# A nanobody against the helical face of Csm2

The site on Csm2, a CRISPR system Cms protein from Butyricicoccus, posed a problem of mixed chemistry. Its helices placed aliphatic side chains and tyrosines among several arginines and a glutamate, so a binder had to cover greasy patches while accommodating the charges beside them.

Target sequence: MTYNSYGNRSSRPQRNDRSGPRYDRKEQSSAVPEIKPLDVPEDYVDAAEQVMKHLGQPDRQNPSRLRFSITTSKIRNILTLVSDIYNVESRRTAETMLPESNAKLQMLRIRILYEAGRDERDVKPFVEKSKLLEYIKGIQMNREKFIQFAHYMEALVAYHRYYGGRD

Starting nanobody (VHH): QVQLQESGGGLVQPGGSLRLSCAASGTNLSVFINGWYRQAPGKERELVASIFSSGVTLYAESVEGRFTISRDNVKNTLYLQMNSLKPEDTAMYYCRDFLTGSWGQGTQVTVSS

Predicted starting complex, target first:
Amino acid sequence: MTYNSYGNRSSRPQRNDRSGPRYDRKEQSSAVPEIKPLDVPEDYVDAAEQVMKHLGQPDRQNPSRLRFSITTSKIRNILTLVSDIYNVESRRTAETMLPESNAKLQMLRIRILYEAGRDERDVKPFVEKSKLLEYIKGIQMNREKFIQFAHYMEALVAYHRYYGGRD
Amino acid sequence: QVQLQESGGGLVQPGGSLRLSCAASGTNLSVFINGWYRQAPGKERELVASIFSSGVTLYAESVEGRFTISRDNVKNTLYLQMNSLKPEDTAMYYCRDFLTGSWGQGTQVTVSS
């Protein structure tokens, strides 16, 4: 239940199903990908470049640039939250994140889900292609993994700007 | 309130050097990527150098090997050391805090004989 922070549901549905709802997935091929924990790759700078090359479209007027519909202003709330946590955790050397930092990281997961859900044209493809939710889920209180994730976010922004992305 | 103040520009001969400074207040340059842009007359602003929170740096191909970006976290100041300057480097130079999107006012660099 790592990212389900909503309150408990009221009474159990279908009390006569004491076995609980049968675990039957719909067979209608609604293949919504499960968000699985992943580690940020060691070569995260190259990974960030490939994400931005995928999200960008060729610019016929300037072949050394890409055209992006995503802007950094659309993800600034995400960037700010990451930077707030980074400010605290980068000054520490412990293996485990502070509980307060991890609480902010869980709020960041909720923020990302919200921003992607309300901007399916630009923010959702960015979140999915960059695997932000998978990488955050992979942190699991590990301070160094969070630091790597923050550096990956910086690399994404760097390549976005380098290839001609706008605010 | 974020403020970025560039300084250190001026007139220099080809092959010369300049060091630009960007003093920041209202933002912490050490926690996120920031960098230097330039804008020549009649052209769009272009990113020339960036520095990550880790200290890793990236450069535009046109300045690699000649320019060095650095940051003093105690002074909260971003620097650009520019060596082997060419007339093509003539531009208004701006620092930018990528986290907030804020720009400085710019400092003029002119390279001519």
């Amino acid at each position: 239940m790592t990212y389900n922070s909503y309150g408990n549901r009221s009474s159990r549905p279908q009390r006569n199903d004491r076995s609980g709802p049968r675990y039957d997935r719909k067979e209608q091929s609604s293949a919504v990908p499960e968000i699985k924990p992943l580690d940020v790759p060691e070569d995260y700078v190259d990974a960030a470049e490939q994400v931005m090359k995928h999200l960008g479209q060729p610019d016929r007027q300037n072949p050394s640039r890409l055209r992006f519909s995503i802007t950094t202003s659309k993800i600034r709330n995400i960037l700010t939250l990451v930077s707030d946590i980074y400010n605290v955790e980068s000054r520490r050397t412990a293996e485990t994140m502070l509980p307060e930092s991890n609480a902010k990281l869980q709020m960041l997961r909720i923020r990302i889900l919200y921003e992607a859900g309300r901007d399916e044209r630009d923010v959702k493809p960015f979140v999915e292609k960059s695997k932000l939710l998978e990488y955050i889920k992979g942190i699991q209180m590990n301070r160094e993994k969070f630091i790597q994730f923050a550096h990956y976010m910086e690399a994404l922004v760097a390549y976005h700007r380098y290839y001609g992305g706008r605010d | 309130q974020v403020q970025l103040q560039e300084s250190g520009g001026g007139l220099v001969q080809p092959g010369g050097s300049l060091r630009l400074s960007c003093a920041a207040s209202g933002t912490n340059l050490s926690v996120f990527i920031n960098g230097w842009y330039r804008q020549a007359p009649g052209k769009e602003r272009e990113l020339v150098a960036s520095i990550f929170s880790s200290g890793v740096t990236l450069y535009a191909e046109s300045v690699e090997g000649r320019f060095t970006i650095s940051r003093d976290n105690v002074k909260n100041t971003l620097y650009l050391q520019m060596n082997s300057l060419k007339p093509e480097d003539t531009a208004m130079y701006y620092c930018r805090d990528f986290l907030t999107g804020s720009w400085g006012q710019g400092t003029q660099v002119t390279v001519s004989s």

Residues are numbered sequentially along each chain, not by an antibody scheme. The structures and binding outcomes described here are computational predictions, and none has been measured in an experiment.

At the start, the nanobody's CDR1 lay against target L79, S83, Y86, N87, E154 and V157. CDR2 met target Y86, H151, E154 and A158, while CDR3 reached R76, L79, S83, R161 and D167. In each round a script altered the parent sequence, meaning the best design up to that point. All changes were to the nanobody.

## The contacts with target H151 and R161

Round 1 made S54T in CDR2, which was expected to hurt binding badly. Serine had packed against target H151, but with threonine the model found no reliable placement for the nanobody. Branching so near the backbone may have crowded the loop. The parent sequence stayed.

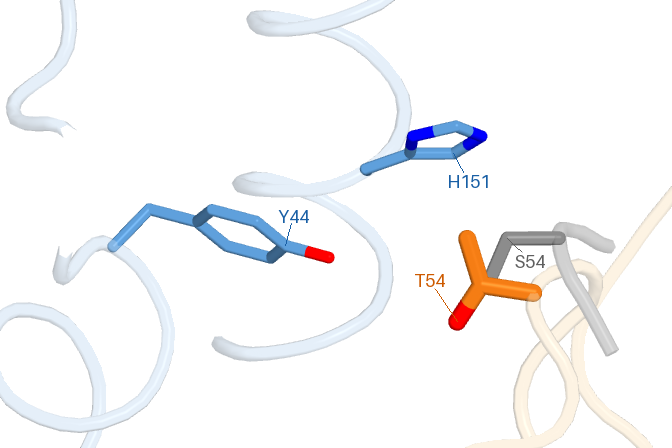
S54T near target Y44 and H151, with the old side chain gray, the new one orange and target residues blue. These views use one predicted model apiece and draw its polar contacts as dashes; only those that persist from model to model count as bonds in the text.

In round 2, F98R in CDR3 was also expected to hurt severely. The phenylalanine had rested against target R161, and its replacement left the binding mode uncertain. Repulsion between the two arginines was a plausible cause, and the change was dropped.

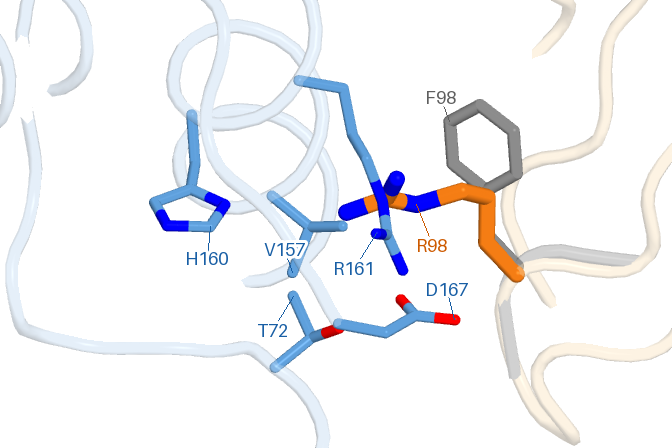
F98R laid onto the earlier pose, near target V157, R161 and D167.

## CDR1 across the helices

Round 3 combined N28L and F32Y, a pair expected to hurt greatly. N28 had hydrogen-bonded to target N87, which a leucine side chain cannot do, and F32 had packed against target L79, E154 and V157. No dependable complex emerged, and this round alone could not divide the blame. Neither change was kept.

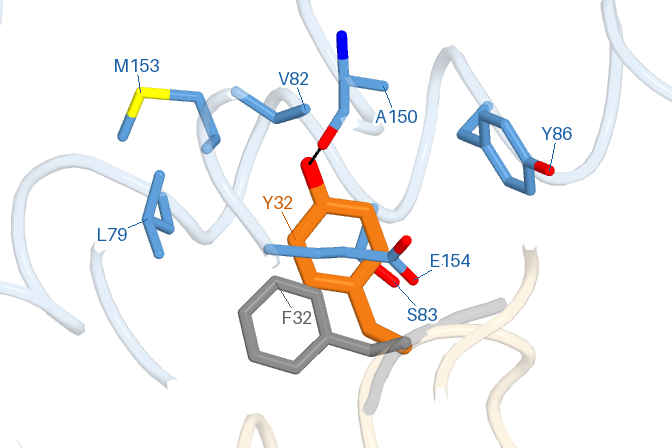
F32Y among target L79, V82, S83, Y86 and E154.

F32Y by itself, in round 4, was again expected to hurt greatly and was discarded. One added hydroxyl was enough to lose a credible pose, perhaps because the largely nonpolar space by target L79 and V157 offered it neither room nor a partner. The effect of N28L alone remained unknown.

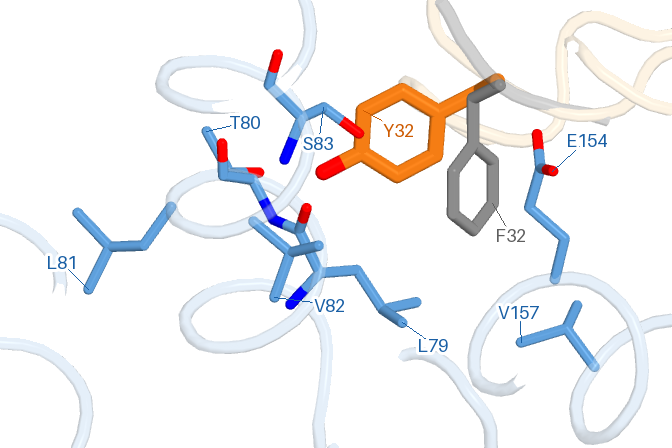
F32Y laid onto the earlier pose, near target L79, S83, E154 and V157.

## CDR2 along target H151 to A158

Round 5 tried S54N, which was expected to help and entered the parent sequence. Asparagine still packed against target H151. Nanobody S53 gained a hydrogen bond to that histidine and nanobody R96 gained packing with target D167, although N28 lost its bond to target N87. Unlike threonine, asparagine has no branch at its first side-chain carbon, which may have let the loop settle more favorably.

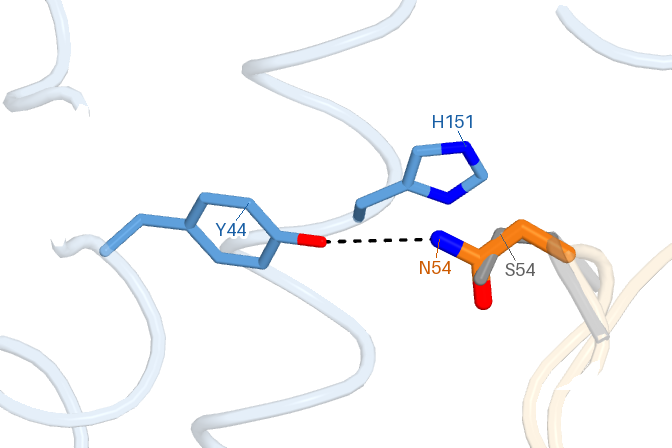
S54N beside target Y44 and H151.

F52L, the change in round 6, was expected to help as well and was carried forward. Phenylalanine had covered target E154, A155 and A158, whereas leucine packed only against E154, and nanobody I33 now reached target V157. A smaller hydrophobic group may have allowed the neighboring CDR1 to sit closer.

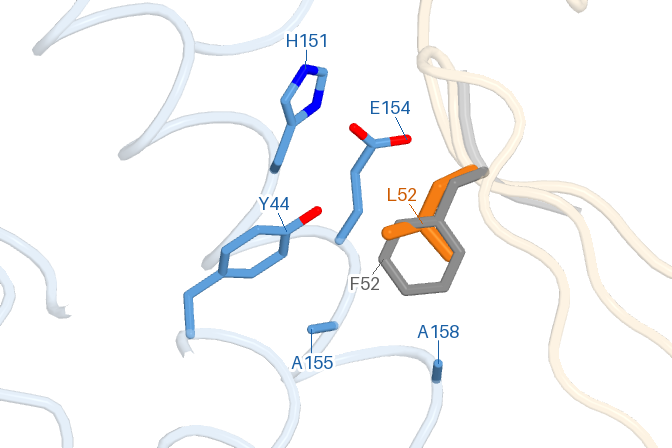
F52L near target E154, A155 and A158.

## CDR3 among the charges

Round 7 introduced G101D, with little expected effect. Glycine had only grazed target R76 and D167. Aspartate packed against R76 and formed a salt bridge with it, but also came near the negative D167, so attraction and repulsion may have canceled. The parent sequence kept glycine.

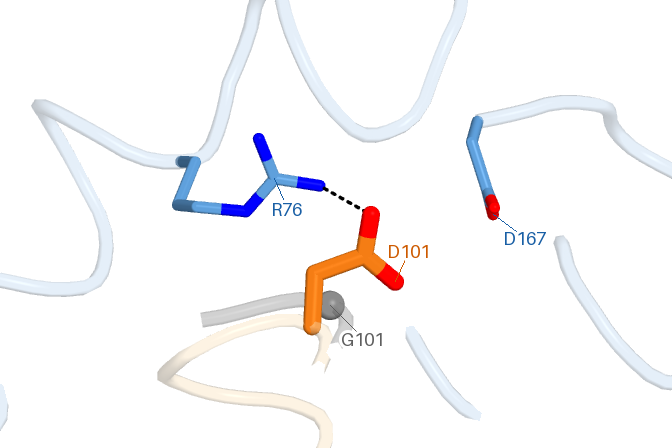
G101D near target R76 and D167.

R96P in round 8 was expected to hurt considerably and was set aside. Arginine had formed a salt bridge with target D167 despite lying near the positive R161, which proline merely brushed. Nanobody L99 also lost its backbone hydrogen bond to target R76. New packing, of nanobody F32 with target V82 and nanobody Y37 with target R161, apparently could not offset the lost charge pair and a possibly distorted loop.

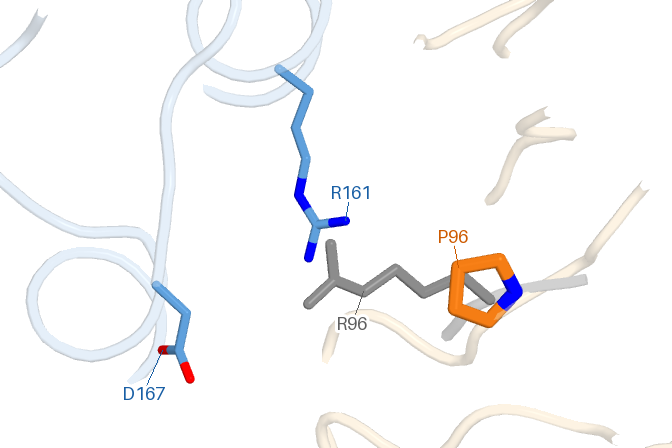
R96P near target R161 and D167.

## Side chains on the CDR2 and CDR3 faces

Round 9 paired V56I with L99F, and together they were expected to hurt heavily. V56 had scarcely met target Y44, while L99 had packed against target L79 and S83 and bonded to R76 through its backbone. The variant could not be placed with confidence and was dropped. Crowding at position 99 seemed the likelier cause, but neither change was tried alone.

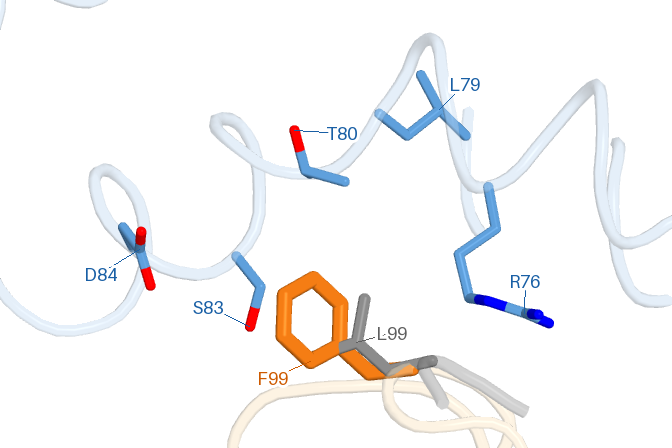
L99F near target R76, L79, T80 and S83.

In round 10, L52N was expected to hurt substantially, so leucine stayed. It had packed against target E154, but the nanobody now adopted a different pose, with asparagine against target H54. Since the two side chains are similar in size, the original pose probably depended on nonpolar character here.

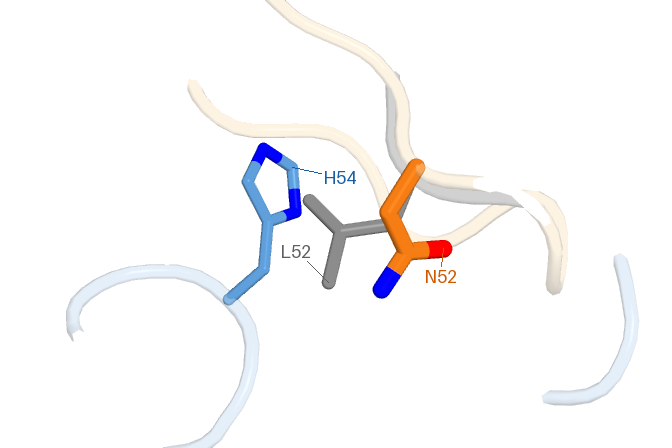
L52N near target H54, with the old binder laid onto the new pose.

## The contacts with target E154 and D167

Round 11 brought I33V and R96K, which were jointly expected to help and both joined the parent sequence. Valine kept the backbone hydrogen bond to target E154 and the packing with E154 and V157, giving up only A158. Lysine preserved the salt bridge to target D167 and remained near R161. The contacts did not explain the gain, and neither change could be credited separately.

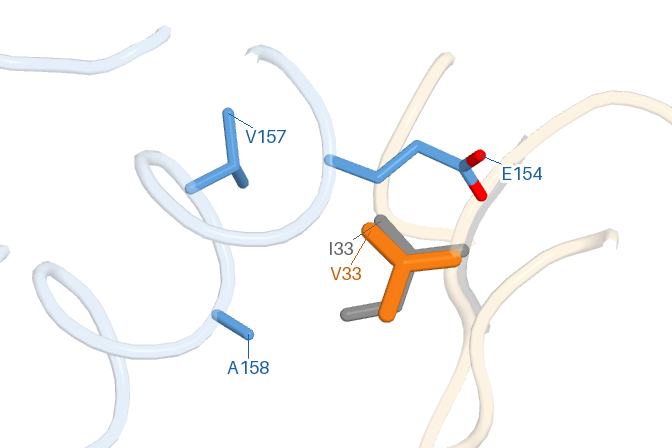
I33V beside target E154, V157 and A158.

## The rim and center of the interface

Y59F in CDR2, tried in round 12, was expected to make little difference and was not retained. Both rings only skimmed target Y162, suggesting that the hydroxyl contributed little.

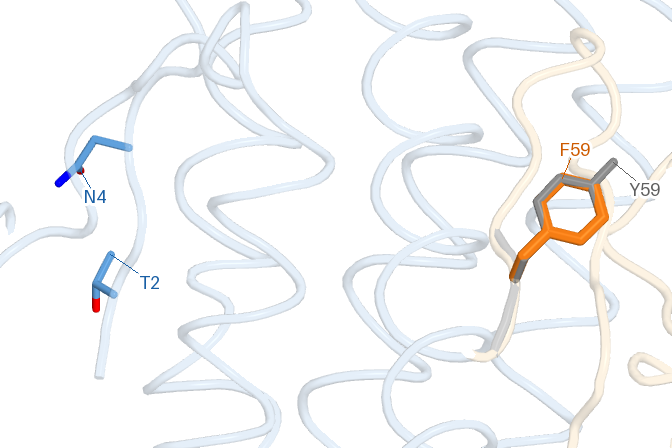
Y59F with target T2 and N4.

Round 13 combined F32N and S53Q, which were expected to hurt sharply and were rejected. F32 had packed against target L79, E154 and V157, and S53 had hydrogen-bonded to target Y86, H151 and E154. The variant had no trustworthy pose. Either losing the ring or forcing a longer side chain into the serine's network could have been responsible.

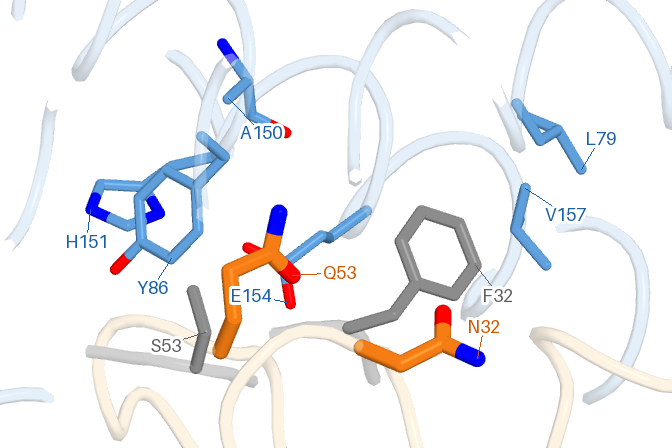
F32N and S53Q laid onto the earlier pose, near target L79, Y86, H151, E154 and V157.

## The surface around target Y159 and R161

V56F and F98Y, made together in round 14, were expected to be roughly neutral. Where valine had just reached target Y44 and V45, F56 packed against V45, and Y98 kept the old ring's contacts with target V157 and R161. Nanobody E44 gained a salt bridge to target R166, while nanobody L58 and K96 gained packing with target A158 and R161, respectively. These additions brought no clear predicted benefit, and the parent sequence stood.

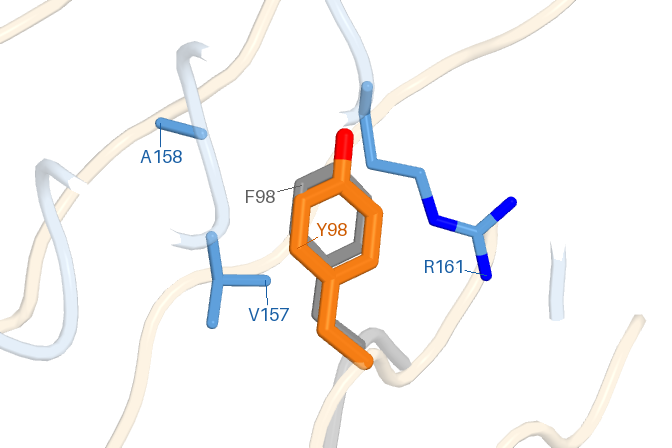
F98Y near target V157, A158 and R161.

Round 15 made L58Y in CDR2, a change expected to hurt badly. Leucine had packed against target Y159, and tyrosine left the complex without a convincing arrangement, possibly because its longer, rigid side chain did not fit. Leucine was retained.

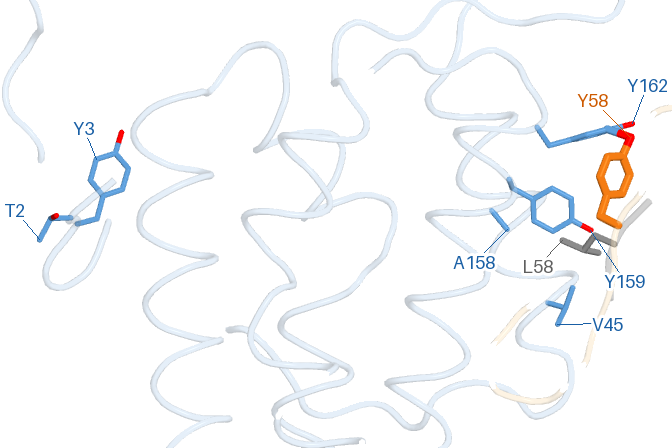
L58Y near target A158, Y159 and Y162.

With F98V in round 16, expected binding hardly moved, and the change was not adopted. Valine gave up the packing with target V157 and R161 but made a backbone hydrogen bond to target R76. Nanobody F32, Y37 and L58 picked up target S83, R161 and A158, respectively, while nanobody V31 lost target Y86. This redistribution may have made the ring dispensable.

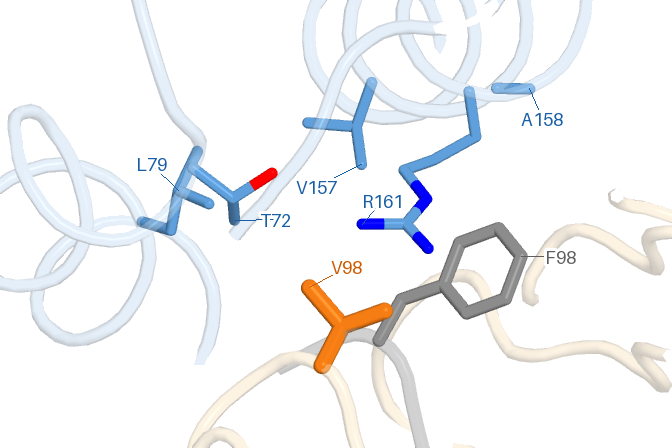
F98V near target L79, V157 and R161.

## The assembled interface

The best design came from round 11 and carried I33V, F52L, S54N and R96K. It was predicted to bind far better than the starting nanobody, with a confidently modeled interface.

Final sequence: QVQLQESGGGLVQPGGSLRLSCAASGTNLSVFVNGWYRQAPGKERELVASILSNGVTLYAESVEGRFTISRDNVKNTLYLQMNSLKPEDTAMYYCKDFLTGSWGQGTQVTVSS

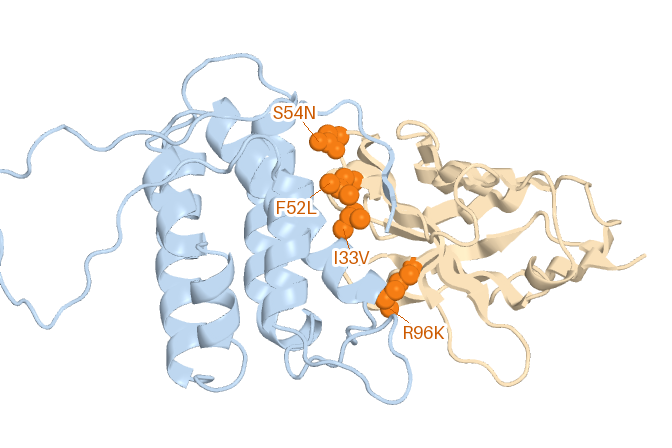
The final complex, with the target pale blue, the binder pale orange and the side chains that differ from the start as orange spheres.

The predictions favored a nonpolar center made of nanobody F32, V33 and L99 over target L79, S83 and V157, with leucine preferred at 52 beside target E154 and A155. Nanobody V31, L47 and L58 extended the packing to target Y86, Y162 and Y159, respectively.

Target E154 took hydrogen bonds from the backbone of nanobody V33 and from S53, which also bonded to target Y86 and H151. Asparagine was favored at 54, where it packed against target H151 and, in the final model, hydrogen-bonded to target Y44. Position 96 called for a positive side chain facing target D167, whereas 98 accepted uncharged residues of different sizes.

The models argued against tyrosine at 32 or 58, asparagine at 52, threonine at 54, proline at 96 and arginine at 98. Extra contacts at the edges, even salt bridges, offered no clear predicted gain.